Student: The target is a carrier domain-containing protein from Actinomycetes: MSEMNSAAVKTGQTTSEWDPPFEATIRPYLPFLSPDSPLTGDADLPDLGLDSVGSVELLAALETAYGVRFKDDALKLENFASPDLIWRTLQEKTEPDD

The starting binder is: PSEKEFKREVEEIIEKMIKVGKKLEKEGLADPERVLRMFSEDAAKYAKNEKDIELIGEIFLKLGKKKKVENPEELAKRFAELVREKKKSQ

Predicted complex (target, then binder):
Amino acid sequence: MSEMNSAAVKTGQTTSEWDPPFEATIRPYLPFLSPDSPLTGDADLPDLGLDSVGSVELLAALETAYGVRFKDDALKLENFASPDLIWRTLQEKTEPDD
Amino acid sequence: PSEKEFKREVEEIIEKMIKVGKKLEKEGLADPERVLRMFSEDAAKYAKNEKDIELIGEIFLKLGKKKKVENPEELAKRFAELVREKKKSQ
Repeated sequence: MSEMNSAAVKTGQTTSEWDPPFEATIRPYLPFLSPDSPLTGDADLPDLGLDSVGSVELLAALETAYGVRFKDDALKLENFASPDLIWRTLQEKTEPDD
Repeated sequence: PSEKEFKREVEEIIEKMIKVGKKLEKEGLADPERVLRMFSEDAAKYAKNEKDIELIGEIFLKLGKKKKVENPEELAKRFAELVREKKKSQ
């Protein structure tokens, strides 16, 4: 196991590509996440206090932070279930904001 | 769900949606279409048929008028359309 794990998946998809501004944008919407706790890519954001109101606000905050707009097919509350899913949606389902 | 439960659950969804929309407007981030789309999947869970979808639109209109939402007729019609769209994709 040269990658110490089933790390072949890392070459096509990785939370290491998400940058520090991404996490900083998300944390204010997670009231149940301790400031000392790391935010993991598979974290259950609803369990950390992200509700439907917070999800829409976070969507708008991400658009502002990255200068993008989410495409219509990305506008689902389920896309905000974890940081990995949000990050993938941000990369794959957005376009530059005019 | 019973008719009473249906109405209660749909009212709760629409009240949250109106609250989010007004908060985003206050922050200069208003986009009613996007708010409607985000909540339409939840509302669609309660719609078994076209009558339910029409009732969802009627509930939205009533609450939208009560809460002084701008263009409540247009938004209620659009929300019903989006719920209908989500049911077709399920």

Tutor: Every structure and binding outcome here is computed rather than measured.

Student: Does K48E make this a better or a worse binder?

Tutor: Neither; it is predicted to stay comparable. The binder's position 48 lies in a loop, where neither lysine nor glutamate keeps steady contact with the target, which probably explains why reversing the charge matters little. The starting design remains the current lead.

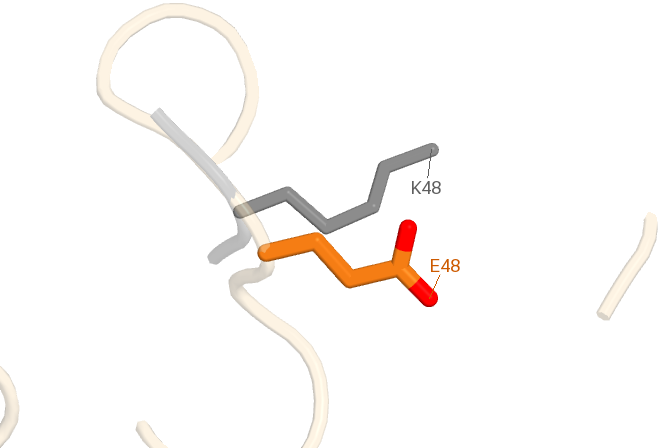
K48E, with no target residue near enough to draw; close-ups show the old side chain in gray, the new in orange and target residues in blue. The close-ups each come from a single predicted structure, whose polar contacts are dashed; the text follows the consensus of the predictions, so the two can differ.

Student: Does the F39Y candidate bind more tightly than the current lead?

Tutor: No, less tightly, by prediction. F39, in the binder's helix 2, rests against the target's S52 and V56. With tyrosine, no reliable binding arrangement emerges. The added hydroxyl may be hard to accommodate there, but that is only an inference. We keep F39.

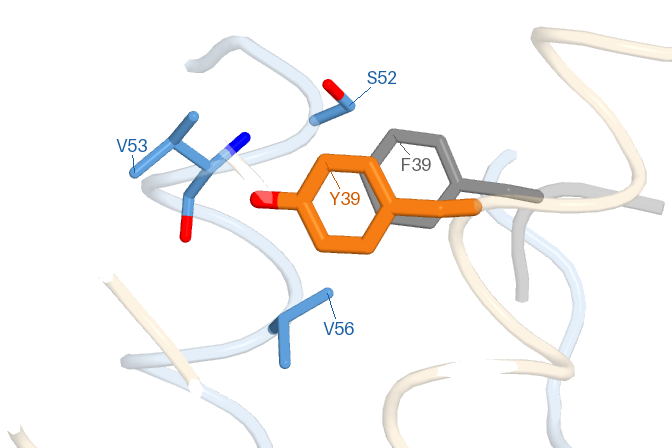
F39Y beside the target's S52, V53 and V56.

Student: Would E3L+R37K+E70K be preferred over the current lead?

Tutor: No, the current lead is expected to bind better, and it stays. The binder's E3, in helix 1, and E70, in a loop, have no lasting target contacts. Its R37, in helix 2, lies against the target's D72 and L75 and forms a salt bridge with D72. Lysine keeps the charge but may reproduce that geometry poorly. The candidate's placement is uncertain, though, and no single mutation can be blamed.

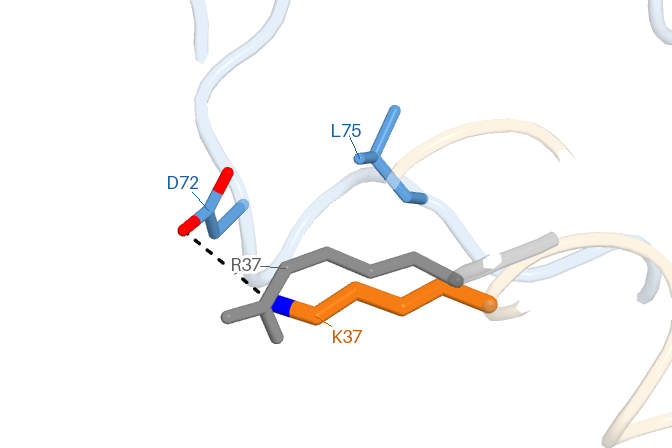
R37K near the target's D72 and L75.

Student: Can F39S be regarded as beneficial?

Tutor: No, it is computed to be inconsequential. Serine only grazes the target's S52 and gives up the contact with V56, while the binder's E41 gains a hydrogen bond to the backbone of the target's L77. That may compensate; in any case, the ring appears dispensable in this design. The current lead is unchanged.

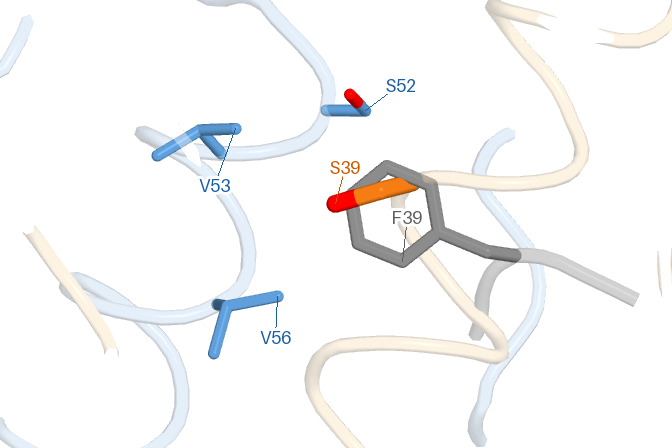
F39S with the target's S52, V53 and V56.

Student: Is V20Y+M38L+E41Y tolerated without loss of affinity?

Tutor: No, predicted affinity falls, so we drop it. In the current lead, V20 in helix 1 touches the target's V53 and V56. In helix 2, M38 nestles among the target's V56, L59, L75, K76, L77 and F80, and E41 sits near the target's E78. Two bulky tyrosines could crowd the interface, but without a dependable model of the complex, the cause stays open.

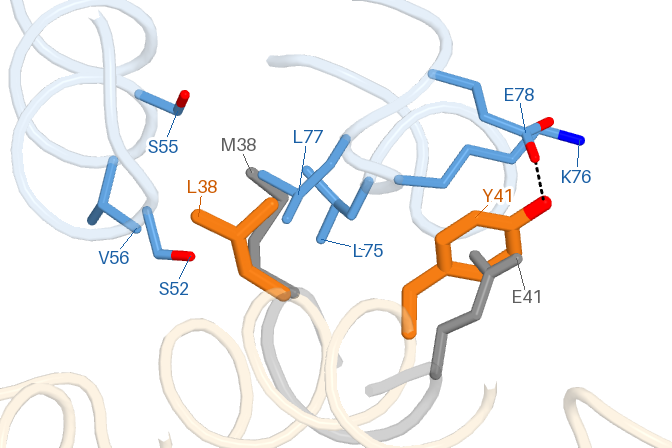
M38L+E41Y near the target's S52, V56 and L75 through E78.

Student: Is the binder better or worse with R34K?

Tutor: Far better, according to the prediction. The binder's R34, in helix 2, forms a salt bridge with the target's E63 and touches L75, but also presses against the target's R69, another positive charge. Lysine keeps E63 and L75, leaves R69 and gains contact with L59. Less repulsion and a better hydrophobic fit plausibly explain the gain. This becomes the current lead.

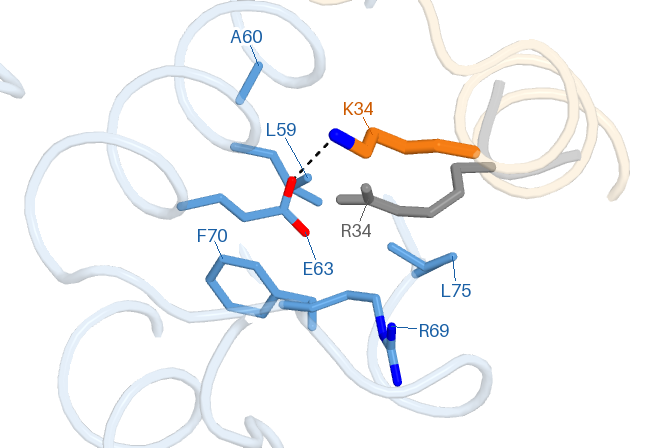
R34K among the target's L59, E63, R69 and L75.

Student: Does adding E41Q give tighter binding?

Tutor: Yes, the modelled binding is tighter. The binder's E41 is close to the target's negative E78. Neutral glutamine removes that repulsion, hydrogen-bonds to the backbone of the target's L75 and L77, and lies against K76 and L77. Its amide can donate hydrogen bonds as well as accept them, which likely suits this stretch.

Elsewhere, the binder's F39 gains contact with the target's V53, and its D42 hydrogen-bonds to the target's S52, while binder V20 and M38 lose target V56 and L59, respectively. E41Q joins the current lead.

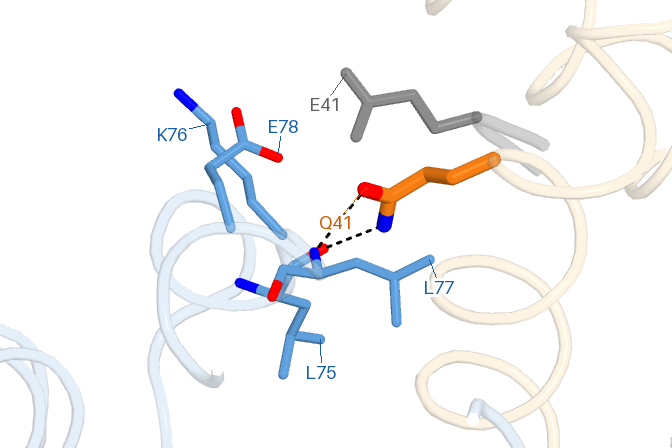
E41Q alongside the target's L75, K76, L77 and E78.

Student: Would D42T be preferable to the current lead?

Tutor: No, the current lead is predicted to bind far better. The binder's D42, in helix 2, supplies that hydrogen bond to the target's S52, and the threonine candidate finds no convincing placement. Threonine can hydrogen-bond too, but it is branched and uncharged, and may not meet the serine as a carboxylate does. D42 stays.

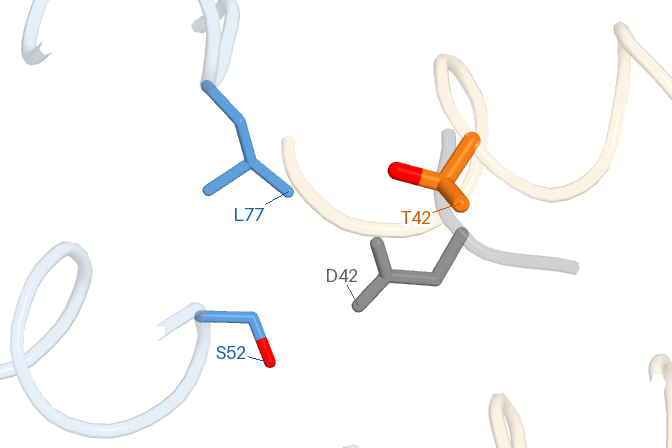
D42T near the target's S52 and L77.

Student: Is M38I+K66E+S89A beneficial?

Tutor: Yes, it is computed to be beneficial. At binder position 38, isoleucine keeps the target's V56, L75 and L77, trades away K76 and F80, and picks up S52 and L59. A compact, branched side chain may fit this hydrophobic patch well. Binder positions 66, in helix 3, and 89, in helix 4, make no steady target contact before or after. M38I is thus the likeliest contributor, but no candidate isolates it. All three mutations enter the current lead.

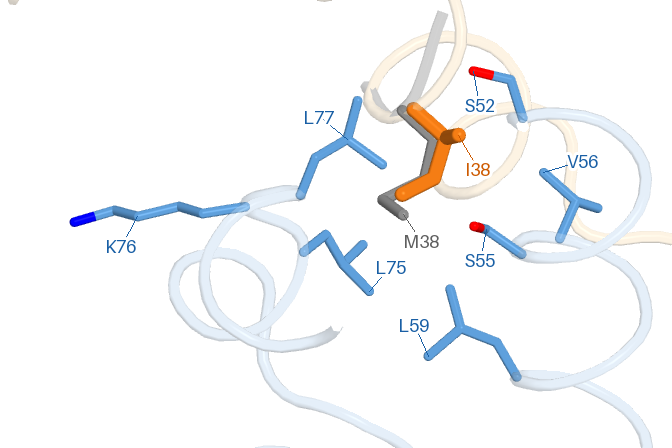
M38I among the target's S52, V56, L59, L75 and L77.

Student: Is K16P+L29K+Y46V tolerated?

Tutor: Yes, with predicted affinity about unchanged. In helix 1, the binder's K16 leans on the target's V53, which proline only brushes. Loop position 29 skims the target's A60 and T64 as either leucine or lysine, and position 46, in helix 2, makes no steady contact either way. The binder's V20 regains the target's V56. These positions seem peripheral, although proline generally strains helices. We keep the current lead.

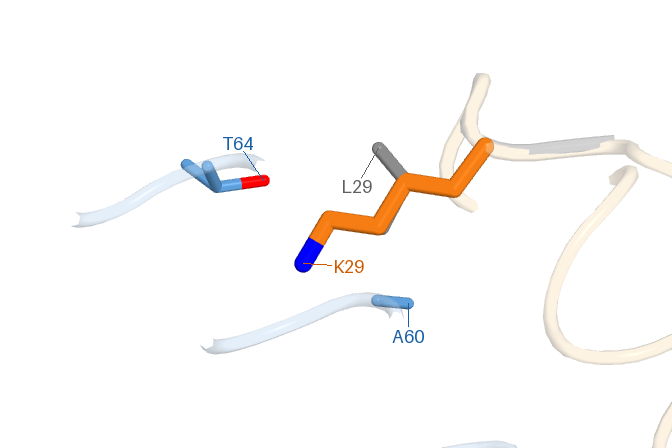
L29K near the target's A60 and T64.

Student: Does F39D make a better or a worse binder?

Tutor: A far worse one, in the prediction. The binder's F39 now covers the target's S52, V53 and V56. Aspartate still touches S52 and V53, even hydrogen-bonding to S52 and the V53 backbone, but loses V56. The salt bridge from binder R37 to target D72 also disappears.

Since serine is tolerated in the starting design, losing the ring may not be the whole explanation. Placing a charge beside the valines, with the binder's negative D42 nearby, could cost more than the hydrogen bonds repay. F39 stays.

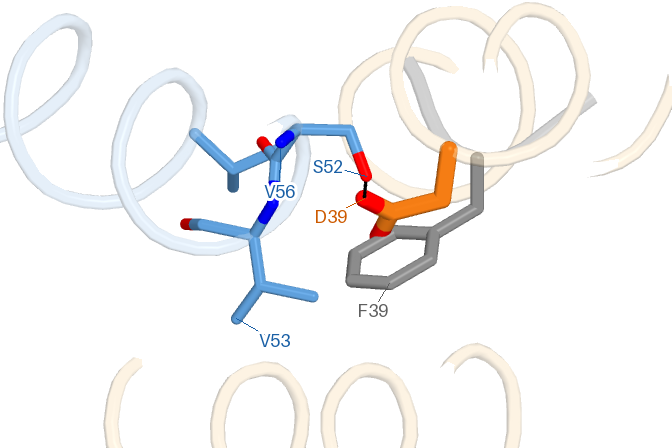
F39D facing the target's S52, V53 and V56.

Student: Does the I56V candidate bind more tightly?

Tutor: No, it is expected to bind about as tightly. The binder's position 56, in helix 3, has no stable target contact with either residue. Binder V20 picks up the target's V56, without evident benefit, and the current lead stands.

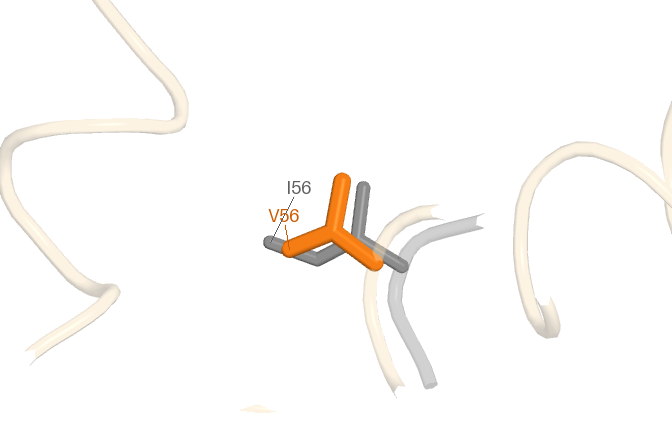
I56V, with no target residue close enough to show.

Student: Would K16G+R37W+F39M be preferred?

Tutor: No, the current lead binds far better in the models, and we retain it. Glycine 16 scarcely reaches the target's V53, whereas methionine 39 preserves the phenylalanine's contacts. Tryptophan 37 lies against the target's L75 and K76 but loses the D72 salt bridge. The binder's K34 also loses the target's L59, while gaining a hydrogen bond to the F70 backbone. The missing salt bridge is a plausible cause, as is glycine loosening helix 1, but their effects cannot be separated.

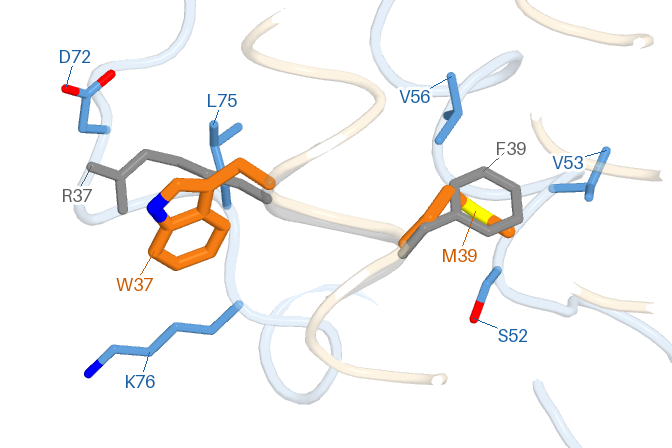
R37W+F39M with the target's S52, V53, V56, D72, L75 and K76.

Student: Can K7R be considered beneficial?

Tutor: No, its predicted effect is negligible. This mutation in the binder's helix 1 preserves the charge, and neither side chain holds a target contact. Binder V20 again meets the target's V56, but the current lead is unchanged.

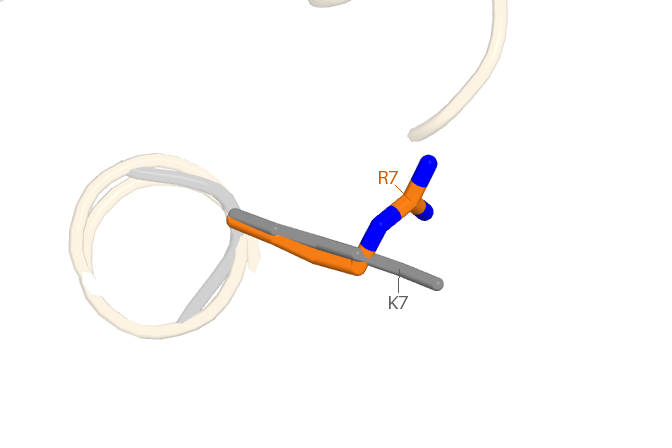
K7R, with no target residue within drawing range.

Student: Is E33D tolerated without losing affinity?

Tutor: Yes, computed affinity stays about the same. The binder's E33, in helix 2, sits near the target's negative D72. Aspartate is shorter but remains negative and close by, so any repulsion presumably persists. We keep E33.

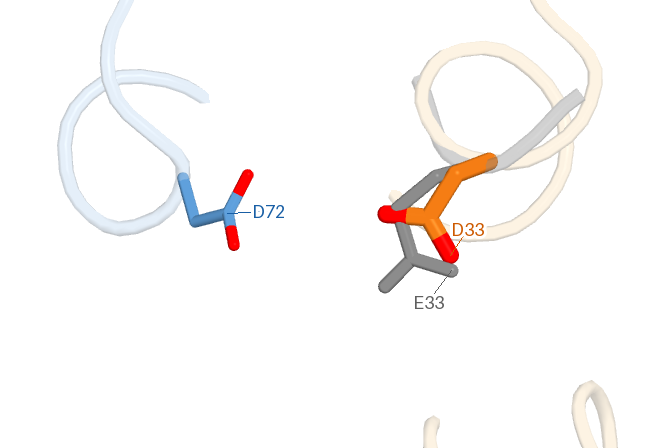
E33D next to the target's D72.

Student: Is the binder better or worse with K34V?

Tutor: It is predicted to be worse. Valine touches the target's K71 and L75 but loses the E63 salt bridge and the L59 contact. The binder's R37 also loses target L75, and its I38 loses target L59. New contacts from binder V20 and L24 to target V56, and from L24 to target A60, apparently fail to compensate. Valine seems to lack the reach and charge that suit this spot, so K34 stays.

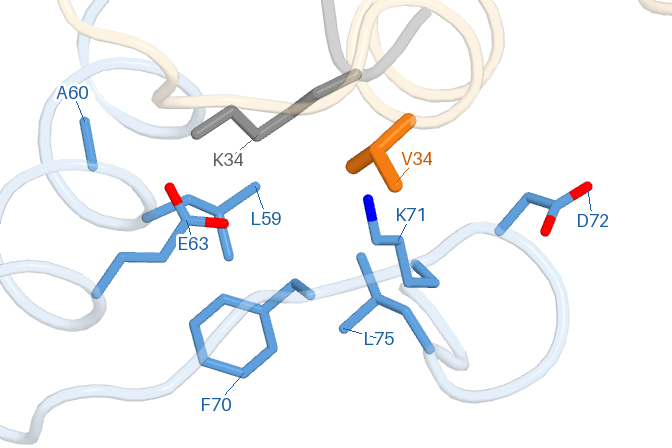
K34V among the target's L59, E63, K71 and L75.

Student: Which design comes out best overall?

Tutor: The one carrying R34K+M38I+E41Q+K66E+S89A, which is predicted to bind far better than the start, with a confidently modelled interface: PSEKEFKREVEEIIEKMIKVGKKLEKEGLADPEKVLRIFSQDAAKYAKNEKDIELIGEIFLKLGKEKKVENPEELAKRFAELVREKKKAQ

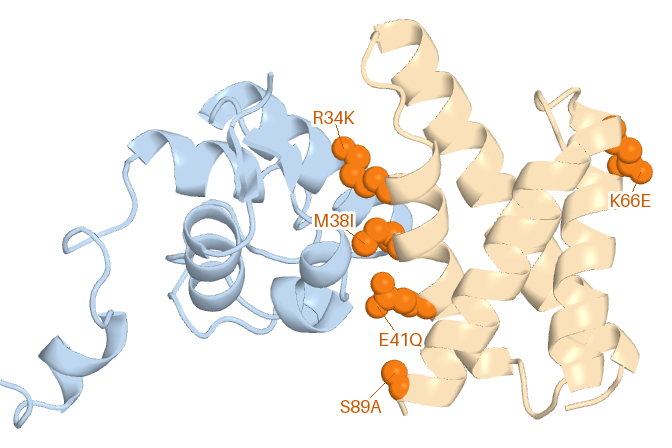
The final complex, with the target in pale blue, the binder in pale orange and side chains that differ from the start as orange spheres.

Student: What does this target want from a binder?

Tutor: The predictions favor an interface carried by the binder's helix 2. At 34, they prefer lysine, which reaches the target's E63 and L59 while avoiding R69. At 38, they support a hydrophobic residue against the target's V56, L59, L75 and L77, with isoleucine in the best design. Glutamine at 41 suits the target's backbone at L75 and L77, and aspartate at 42 suits its S52. Arginine at 37, paired with the target's D72, looks worth keeping, though it is never changed alone. Phenylalanine at 39 covers the target's V53 and V56, although serine is tolerated in the starting design.

Helix 1 adds support, with K16 and V20 against the target's V53 and a salt bridge from K23 to its E57.

The predictions disfavor arginine or valine at 34, tyrosine or aspartate at 39, a negative charge at 41 and threonine at 42. Single mutations away from the interface offer little predicted gain.